The target is the calcitonin gene-related peptide type 1 receptor.

Target sequence: MAQAEEEGFNQTELGVTRNKIMTAQYECYQKIMQDPIQQGEGLYCNRTWDGWLCWNDVAAGTESMQYCPDYFQDFDPSEKVTKICDQDGNWFRHPYSNRTWTNYTLCNNSTHEKVKVCSNCELKSALDFKTAQ

Starting nanobody, numbered sequentially along its chain: DVQLVESGGGLVQAGGSLRLSCAASGFTLIFYDLYWGRQAPGKGREWVSGIEMFEDIIYYADSVKGRFTISRDNAKNTLYLQMNNLKPEDTALYYCARALGPAGSSYYWGQGTQVTVSS

Predicted starting complex, target first:
């Protein structure tokens, strides 16, 4: 079997994916620092890096949208990612995790039929689990 | 089509061992943060173990440290949970999960495999 070659190939692909994400994060923080501060009347969600994508300032009550990132081989880059700015000028928080949430569910267009959402769990986010370690 | 399929559950006596498998299809496991969770009857789902996509940083709940081992086989696209020294309180439906996005995101959960530990 060619398992050693497959592992070597997978490590190369991981390195490419890591570099793409790190580059996007760097560019996002540069944009966050350089873009003018909004001074208009009304509420806004502030520009932010969500871990994979950069989001601009948006007015309250806006659903912001951009293409899925090309980091992963099973992502469809023609599909859309959405992030909701609520009426109070806060980024939407997922009701189960109570953390700001970006909707990547359309990026892999087969997953919603095969994966069950836990209807009765109040699960802490994986970040909370990792931090408690 | 993307799937997560758990297997390897069953009935085992306290002190016994089981190895759970989570076969992934339609995506490559190594590109995602992966987790095991469990849910006992009438209780909320809790995290059991996790493995990060880049550094193979591994996490365990305090209740399973030293007894459970998470691993993956990249060639088989399969995540594992080796469970040793099982206790009745480990009785639960065990699920594997893939993150839907960065930390704080929703998760894709499999169907689960039942583990029952009798005294």
């Amino acid at each position: 079997m060619a398992q050693a070659e497959e592992e070597g190939f997978n490590q190369t692909e991981l390195g490419v994916t890591r570099n793409k994400i790190m580059t996007a994060q760097y560019e996002c923080y540069q944009k966050i620092m350089q873009d003018p501060i909004q001074q208009g009347e009304g509420l806004y969600c502030n520009r932010t890096w969500d871990g994979w994508l950069c989001w601009n300032d948006v007015a309250a009550g806006t659903e912001s949208m951009q293409y899925c990132p090309d980091y992963f081989q099973d992502f469809d880059p023609s599909e859309k990612v959405t992030k909701i700015c609520d009426q109070d000028g806060n980024w939407f928080r997922h009701p189960y995790s109570n953390r700001t949430w970006t909707n990547y569910t359309l990026c892999n267009n087969s997953t919603h039929e095969k994966v069950k959402v836990c209807s009765n769990c109040e699960l802490k986010s994986a970040l909370d689990f990792k931090t408690a370690q | 089509d993307v799937q997560l399929v758990e297997s390897g559950g069953g009935l085992v006596q306290a002190g016994g061992s089981l190895r759970l498998s989570c076969a992934a299809s339609g995506f490559t496991l190594i590109f995602y943060d992966l987790y095991w969770g469990r849910q006992a009857p009438g209780k909320g789902r809790e995290w059991v173990s996790g493995i990060e996509m880049f550094e193979d940083i591994i996490y365990y709940a305090d209740s399973v440290k030293g007894r459970f081992t998470i691993s993956r086989d990249n060639a088989k696209n399969t995540l594992y949970l080796q469970m040793n020294n099982l206790k009745p309180e480990d009785t639960a439906l065990y699920y594997c999960a893939r993150a839907l996005g960065p930390a704080g995101s929703s998760y894709y959960w499999g169907q689960g495999t039942q583990v029952t530990v009798s005294s």

All structures and binding outcomes here are computed rather than measured.

Q: Is the binder replacement p.Pro102Arg predicted to compromise binding relative to the starting design?

A: Yes, it compromises it. In CDR3, Pro102 rests against the target's Asp50, Gly51, Trp52 and Tyr104. The mutant yields no reliable bound structure, so we can only infer that a compact, rigid ring suits this partly aromatic patch. The starting design remains the running best.

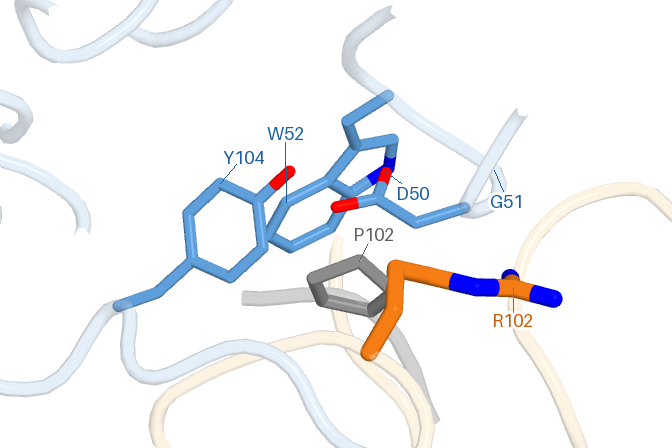
The p.Pro102Arg site, with the old side chain gray, the new one orange, and target residues Asp50, Gly51, Trp52 and Tyr104 blue. Dashes in these pictures mark polar contacts in a single prediction; the text follows the consensus of the predictions, so the two can differ.

Q: Is the p.Ile30Glu/p.Asp33Ile mutant expected to bind less well than the running best?

A: Yes, less well. In CDR1, Ile30 touches the target's Asn10 and Leu14, while Asp33 forms a salt bridge with its Lys130. The mutant cannot be placed with confidence. Burdening a nonpolar contact with charge or removing the ion pair could each be responsible.

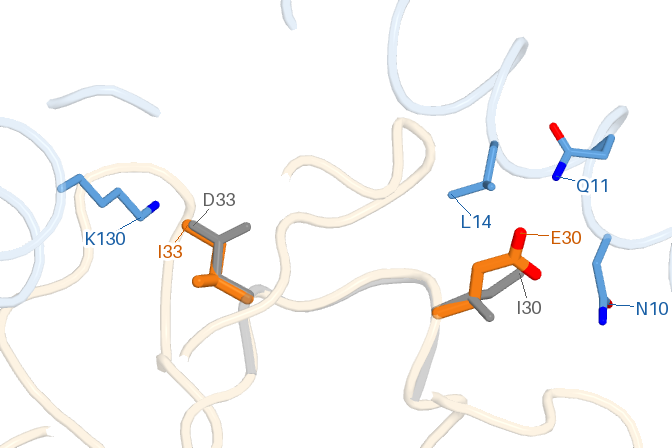
The p.Ile30Glu/p.Asp33Ile mutant overlaid on the earlier pose, beside target residues Asn10, Leu14 and Lys130.

Q: Does p.Thr28Pro/p.Ile30Pro weaken the modelled interaction between binder and target?

A: Yes, it weakens it. Thr28 has no consistent partner, whereas Ile30 meets the target's Asn10 and Leu14. Prolines restrict the backbone and may distort CDR1, but the mutant's placement is too uncertain to tell.

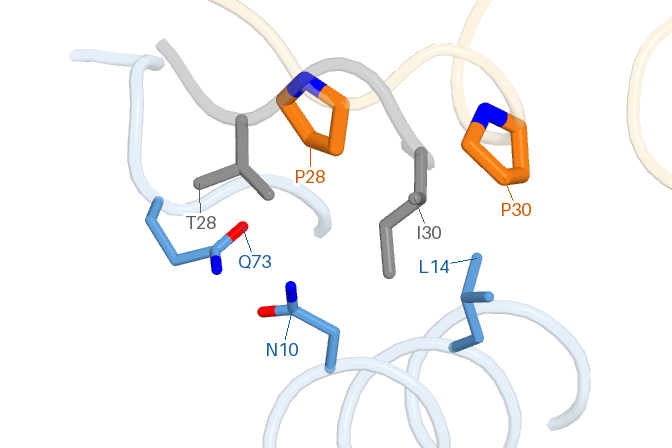
The p.Thr28Pro/p.Ile30Pro sites with target residues Asn10, Leu14 and Gln73.

Q: In predicted binding, is p.Gly104Met an improvement or a regression over the running best?

A: A regression. Gly104 in CDR3 only grazes the target's Ser97, Arg99 and Ser125, and no dependable pose emerges with methionine. The loop may need glycine's small size or its backbone freedom.

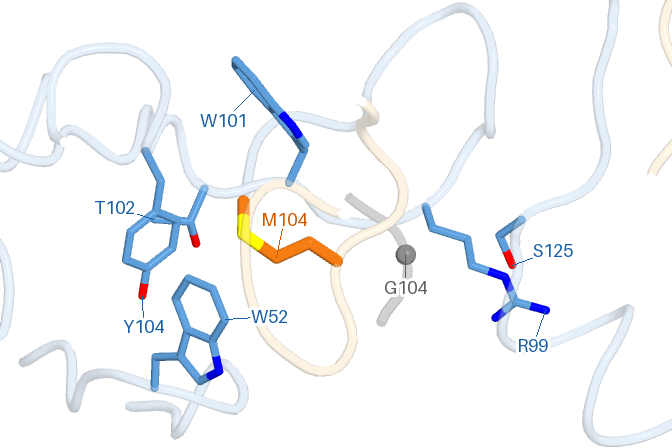
The p.Gly104Met mutant overlaid on the earlier pose, near target residues Arg99, Trp101 and Ser125.

Q: Does p.Gly101Arg compromise computed binding relative to the running best?

A: Yes, it does. Gly101 in CDR3 brushes the target's Trp52 and Tyr104. Arginine's contacts cannot be established, but a long, charged side chain may be hard to accommodate beside those rings.

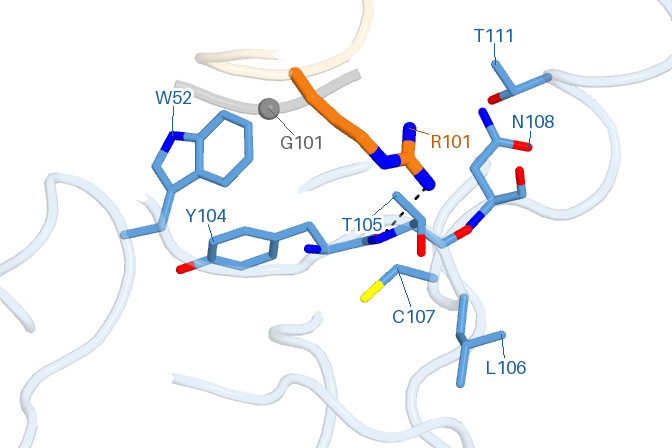
The p.Gly101Arg site with target residues Trp52, Tyr104, Thr105 and Asn108.

Q: Is the p.Met53Tyr mutant predicted to bind less well than the running best?

A: Yes, less well. Met53 in CDR2 lies just within reach of the target's Leu14 and Phe72. A flexible chain may fit there more easily than a broad ring, though the mutant gives no trustworthy complex to check.

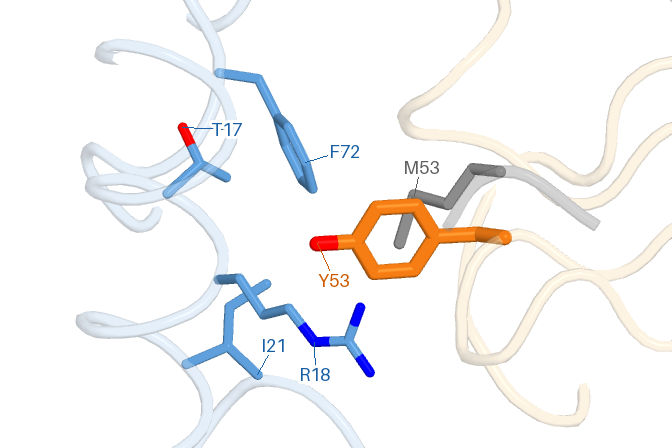
The p.Met53Tyr site with target residues Thr17, Arg18, Ile21 and Phe72.

Q: Does p.Phe54Arg weaken the predicted interaction?

A: Yes, it weakens it. Phe54 in CDR2 lies along a target helix, against Leu14, Thr17, Arg18 and Ile21. The mutant's pose is unresolved, but arginine probably sacrifices nonpolar packing and brings like charge toward Arg18. The starting design is still the running best.

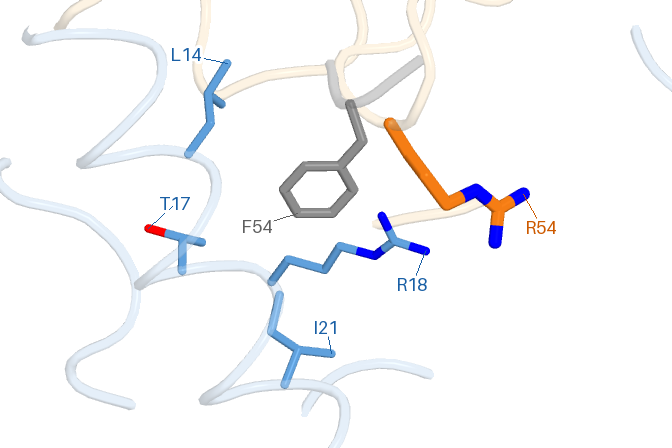
The p.Phe54Arg mutant overlaid on the earlier pose, beside target residues Leu14, Thr17, Arg18 and Ile21.

Q: In modelled binding, is p.Ala103Asp an improvement or a regression?

A: A large improvement. Ala103 in CDR3 scarcely reaches the target's Leu127, whereas aspartate sits against its Trp101 and hydrogen-bonds to the backbone of its Thr102. Nearby, the binder's Gly104 gains a backbone hydrogen bond to target Ser125, and its Ser105 now touches target His94 and hydrogen-bonds to Ser97. One polar anchor seems to settle this stretch of loop. The mutant becomes the running best.

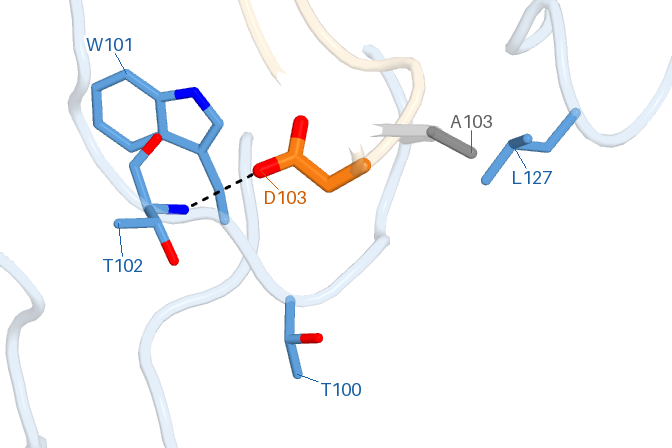
The p.Ala103Asp site with target residues Thr100, Trp101, Thr102 and Leu127.

Q: Is p.Tyr32Arg expected to compromise binding relative to the running best?

A: No, it is an improvement. Tyr32 in CDR1 leans on the target's Phe72 and hydrogen-bonds to its Asp74. Arginine keeps the Phe72 contact and forms a salt bridge with Asp74, so complementary charge probably explains the gain. This replacement is carried forward too.

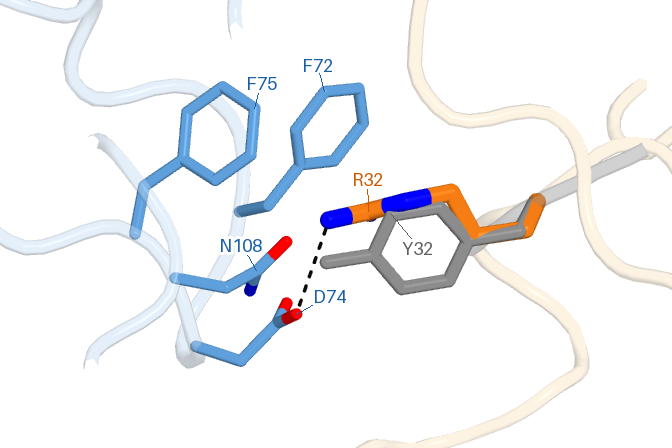
The p.Tyr32Arg site with target residues Phe72, Asp74, Phe75 and Asn108.

Q: Is the p.Arg98Thr/p.Leu100Val mutant predicted to bind less well than the running best?

A: Yes, far less well. Arg98 in CDR3 makes a salt bridge with the target's Asp74 and a hydrogen bond to its Asn108; threonine finds no steady partner. Val100 keeps leucine's contact with target Val115 but trades Thr111 for Tyr104 and Thr105. The binder's Gly104 also loses its backbone bond to target Ala126. Losing arginine is a plausible cause, though its effect is not isolated.

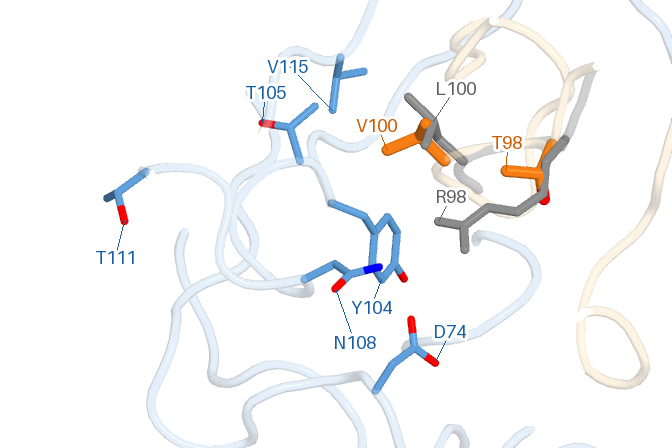
The p.Arg98Thr/p.Leu100Val sites with target residues Asp74, Tyr104, Asn108 and Val115.

Q: Does p.Phe54Glu/p.Arg98Asn weaken the computed interaction?

A: Yes, greatly. Glu54 forms a salt bridge with the target's Arg18 but gives up phenylalanine's contacts with Leu14, Thr17 and Ile21. Asn98 hardly reaches target Asp74 and keeps neither of arginine's bonds, and the binder's Tyr35 loses its hydrogen bond to target Lys130. The new ion pair apparently cannot repay these combined losses.

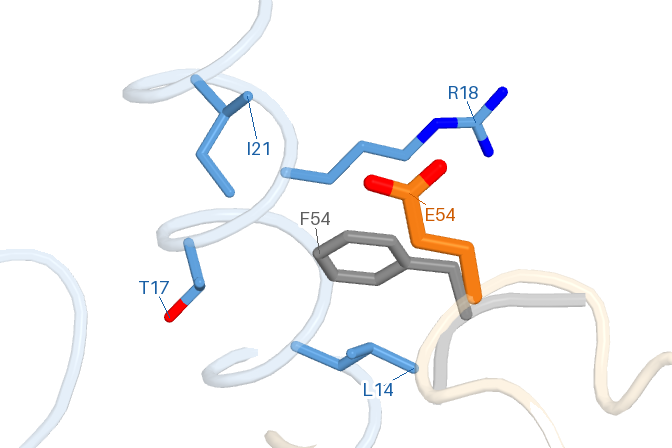
The p.Phe54Glu site with target residues Leu14, Thr17, Arg18 and Ile21.

Q: In predicted binding, is p.Met53Gln/p.Phe54Tyr an improvement or a regression?

A: A regression. Met53 rests on the target's Phe72 in the running best, and glutamine loses that contact. Tyr54 retains only a glancing touch on Ile21 of the target helix, and the salt bridge from binder Glu55 to target Arg18 disappears. Both replacements add polarity, which may suit this largely nonpolar surface poorly.

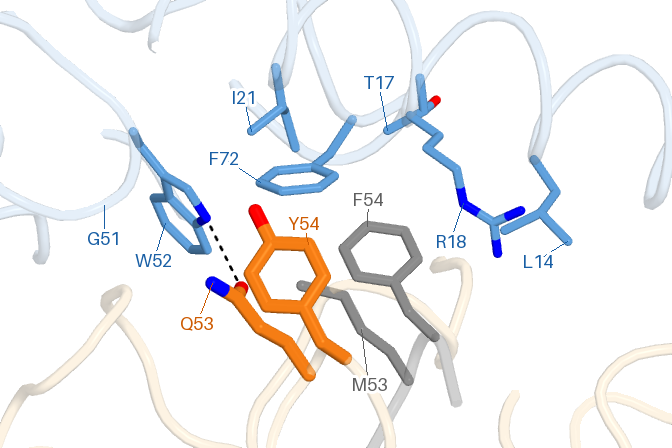
The p.Met53Gln/p.Phe54Tyr sites with target residues Leu14, Arg18, Ile21 and Phe72.

Q: Does p.Leu100Tyr/p.Asp103Leu compromise modelled binding relative to the running best?

A: Yes, severely. Tyr100 exchanges the target's Thr111 for Tyr104 and Thr105 while keeping Val115. Leu103 meets target Leu127, abandoning aspartate's hold on Trp101 and Thr102. Hydrogen bonds from the binder's Arg98 and Gly104 also vanish. This fits an anchoring role for Asp103, although the tyrosine may share the blame.

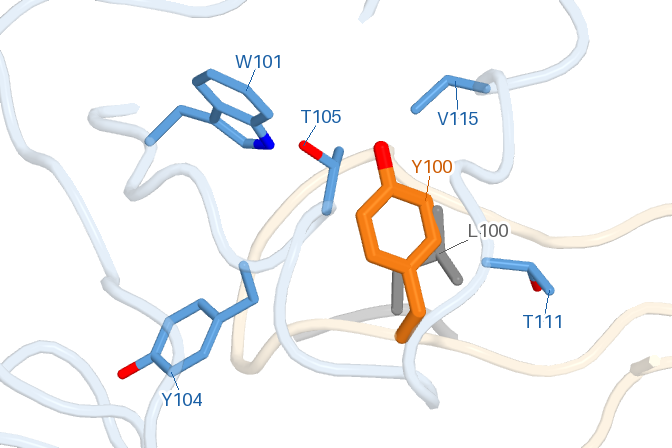
The p.Leu100Tyr site with target residues Tyr104, Thr105, Thr111 and Val115.

Q: Is the p.Glu55Asp mutant expected to bind less well than the running best?

A: No, about as well. Either acid in CDR2 forms a salt bridge with the target's Arg18, suggesting that charge matters more than length here. The running best keeps Glu55.

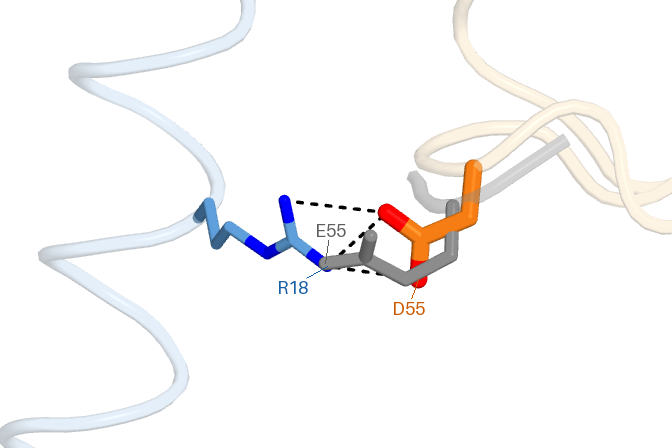
The p.Glu55Asp site with target residue Arg18.

Q: Does p.Leu29Ser/p.Ser106Asp weaken the predicted interaction?

A: No, the interaction tightens. Leu29 in CDR1 has no lasting contact, but the backbone of Ser29 hydrogen-bonds to the target's Asp74. In CDR3, Asp106 keeps serine's hydrogen bond to target Trp101 and also presses against that residue. These gains seem to outweigh losses elsewhere, including a salt bridge between binder Asp1 and target Lys114. Neither replacement can be credited alone, and both join the running best.

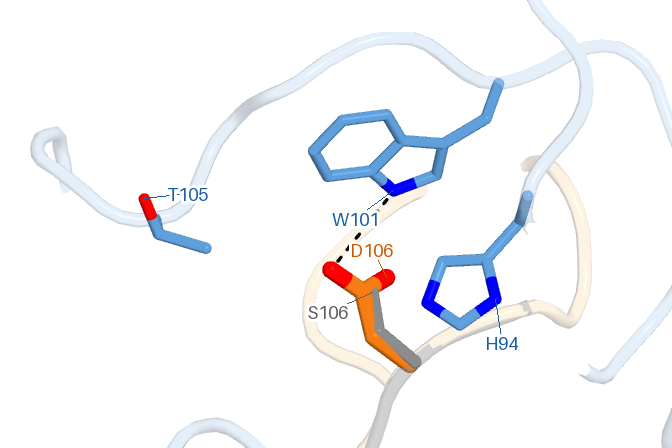
The p.Ser106Asp site with target residues His94, Trp101 and Thr105.

Q: In computed binding, is p.Tyr107Met an improvement or a regression?

A: Neither; it performs on par. Tyr107 in CDR3 touches the target's Ala126 and hydrogen-bonds to its backbone, while methionine only skims Val115, Lys116 and Ala126. Gains elsewhere, such as a hydrogen bond from binder Asp106 to target His94, may compensate. Tyr107 stays.

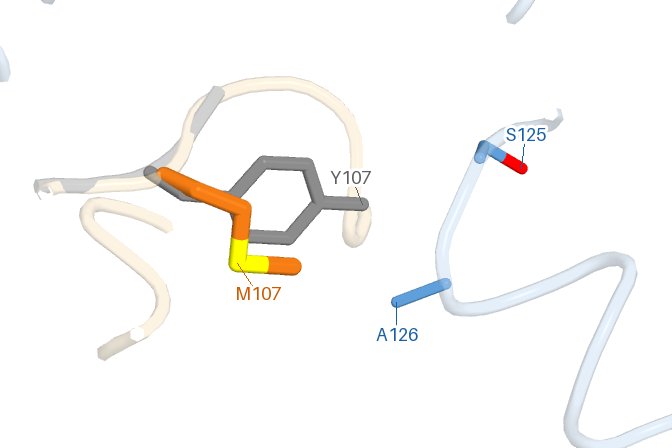
The p.Tyr107Met site with target residues Ser125 and Ala126.

The best design overall carries p.Leu29Ser/p.Tyr32Arg/p.Ala103Asp/p.Ser106Asp and is predicted to bind far better than the start, with a confidently modelled interface.

Final sequence: DVQLVESGGGLVQAGGSLRLSCAASGFTSIFRDLYWGRQAPGKGREWVSGIEMFEDIIYYADSVKGRFTISRDNAKNTLYLQMNNLKPEDTALYYCARALGPDGSDYYWGQGTQVTVSS

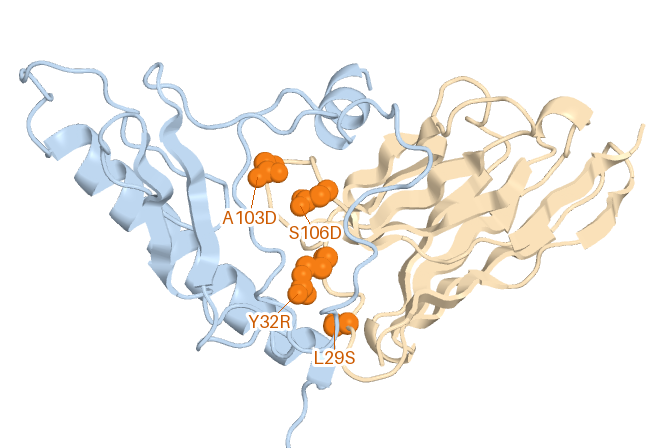
The final complex, with the target pale blue, the binder pale orange and side chains that differ from the start as orange spheres.

For this target, the predictions favor a CDR3 that stays compact at Gly101, Pro102 and Gly104 and places a hydrogen-bond acceptor, Asp103, by the target's Trp101 and Thr102. Ser29 and Asp106 are favored as a pair. They also favor matched charges: binder Arg32 and Arg98 at target Asp74, binder Asp33 and Glu52 at target Lys130, and either acid at binder position 55 opposite target Arg18.

Nonpolar side chains are preferred at binder positions 53 and 54, with methionine beside the target's Phe72 and phenylalanine along its helix. Framework Trp47, never varied, covers the target's Leu123, Ala126 and Phe129, while binder position 107 tolerates tyrosine or methionine. The predictions argue against bulk at the CDR3 glycines, added polarity at 53 and 54, paired prolines in CDR1, and combinations that remove Asp33, Arg98 or Asp103 from the binder.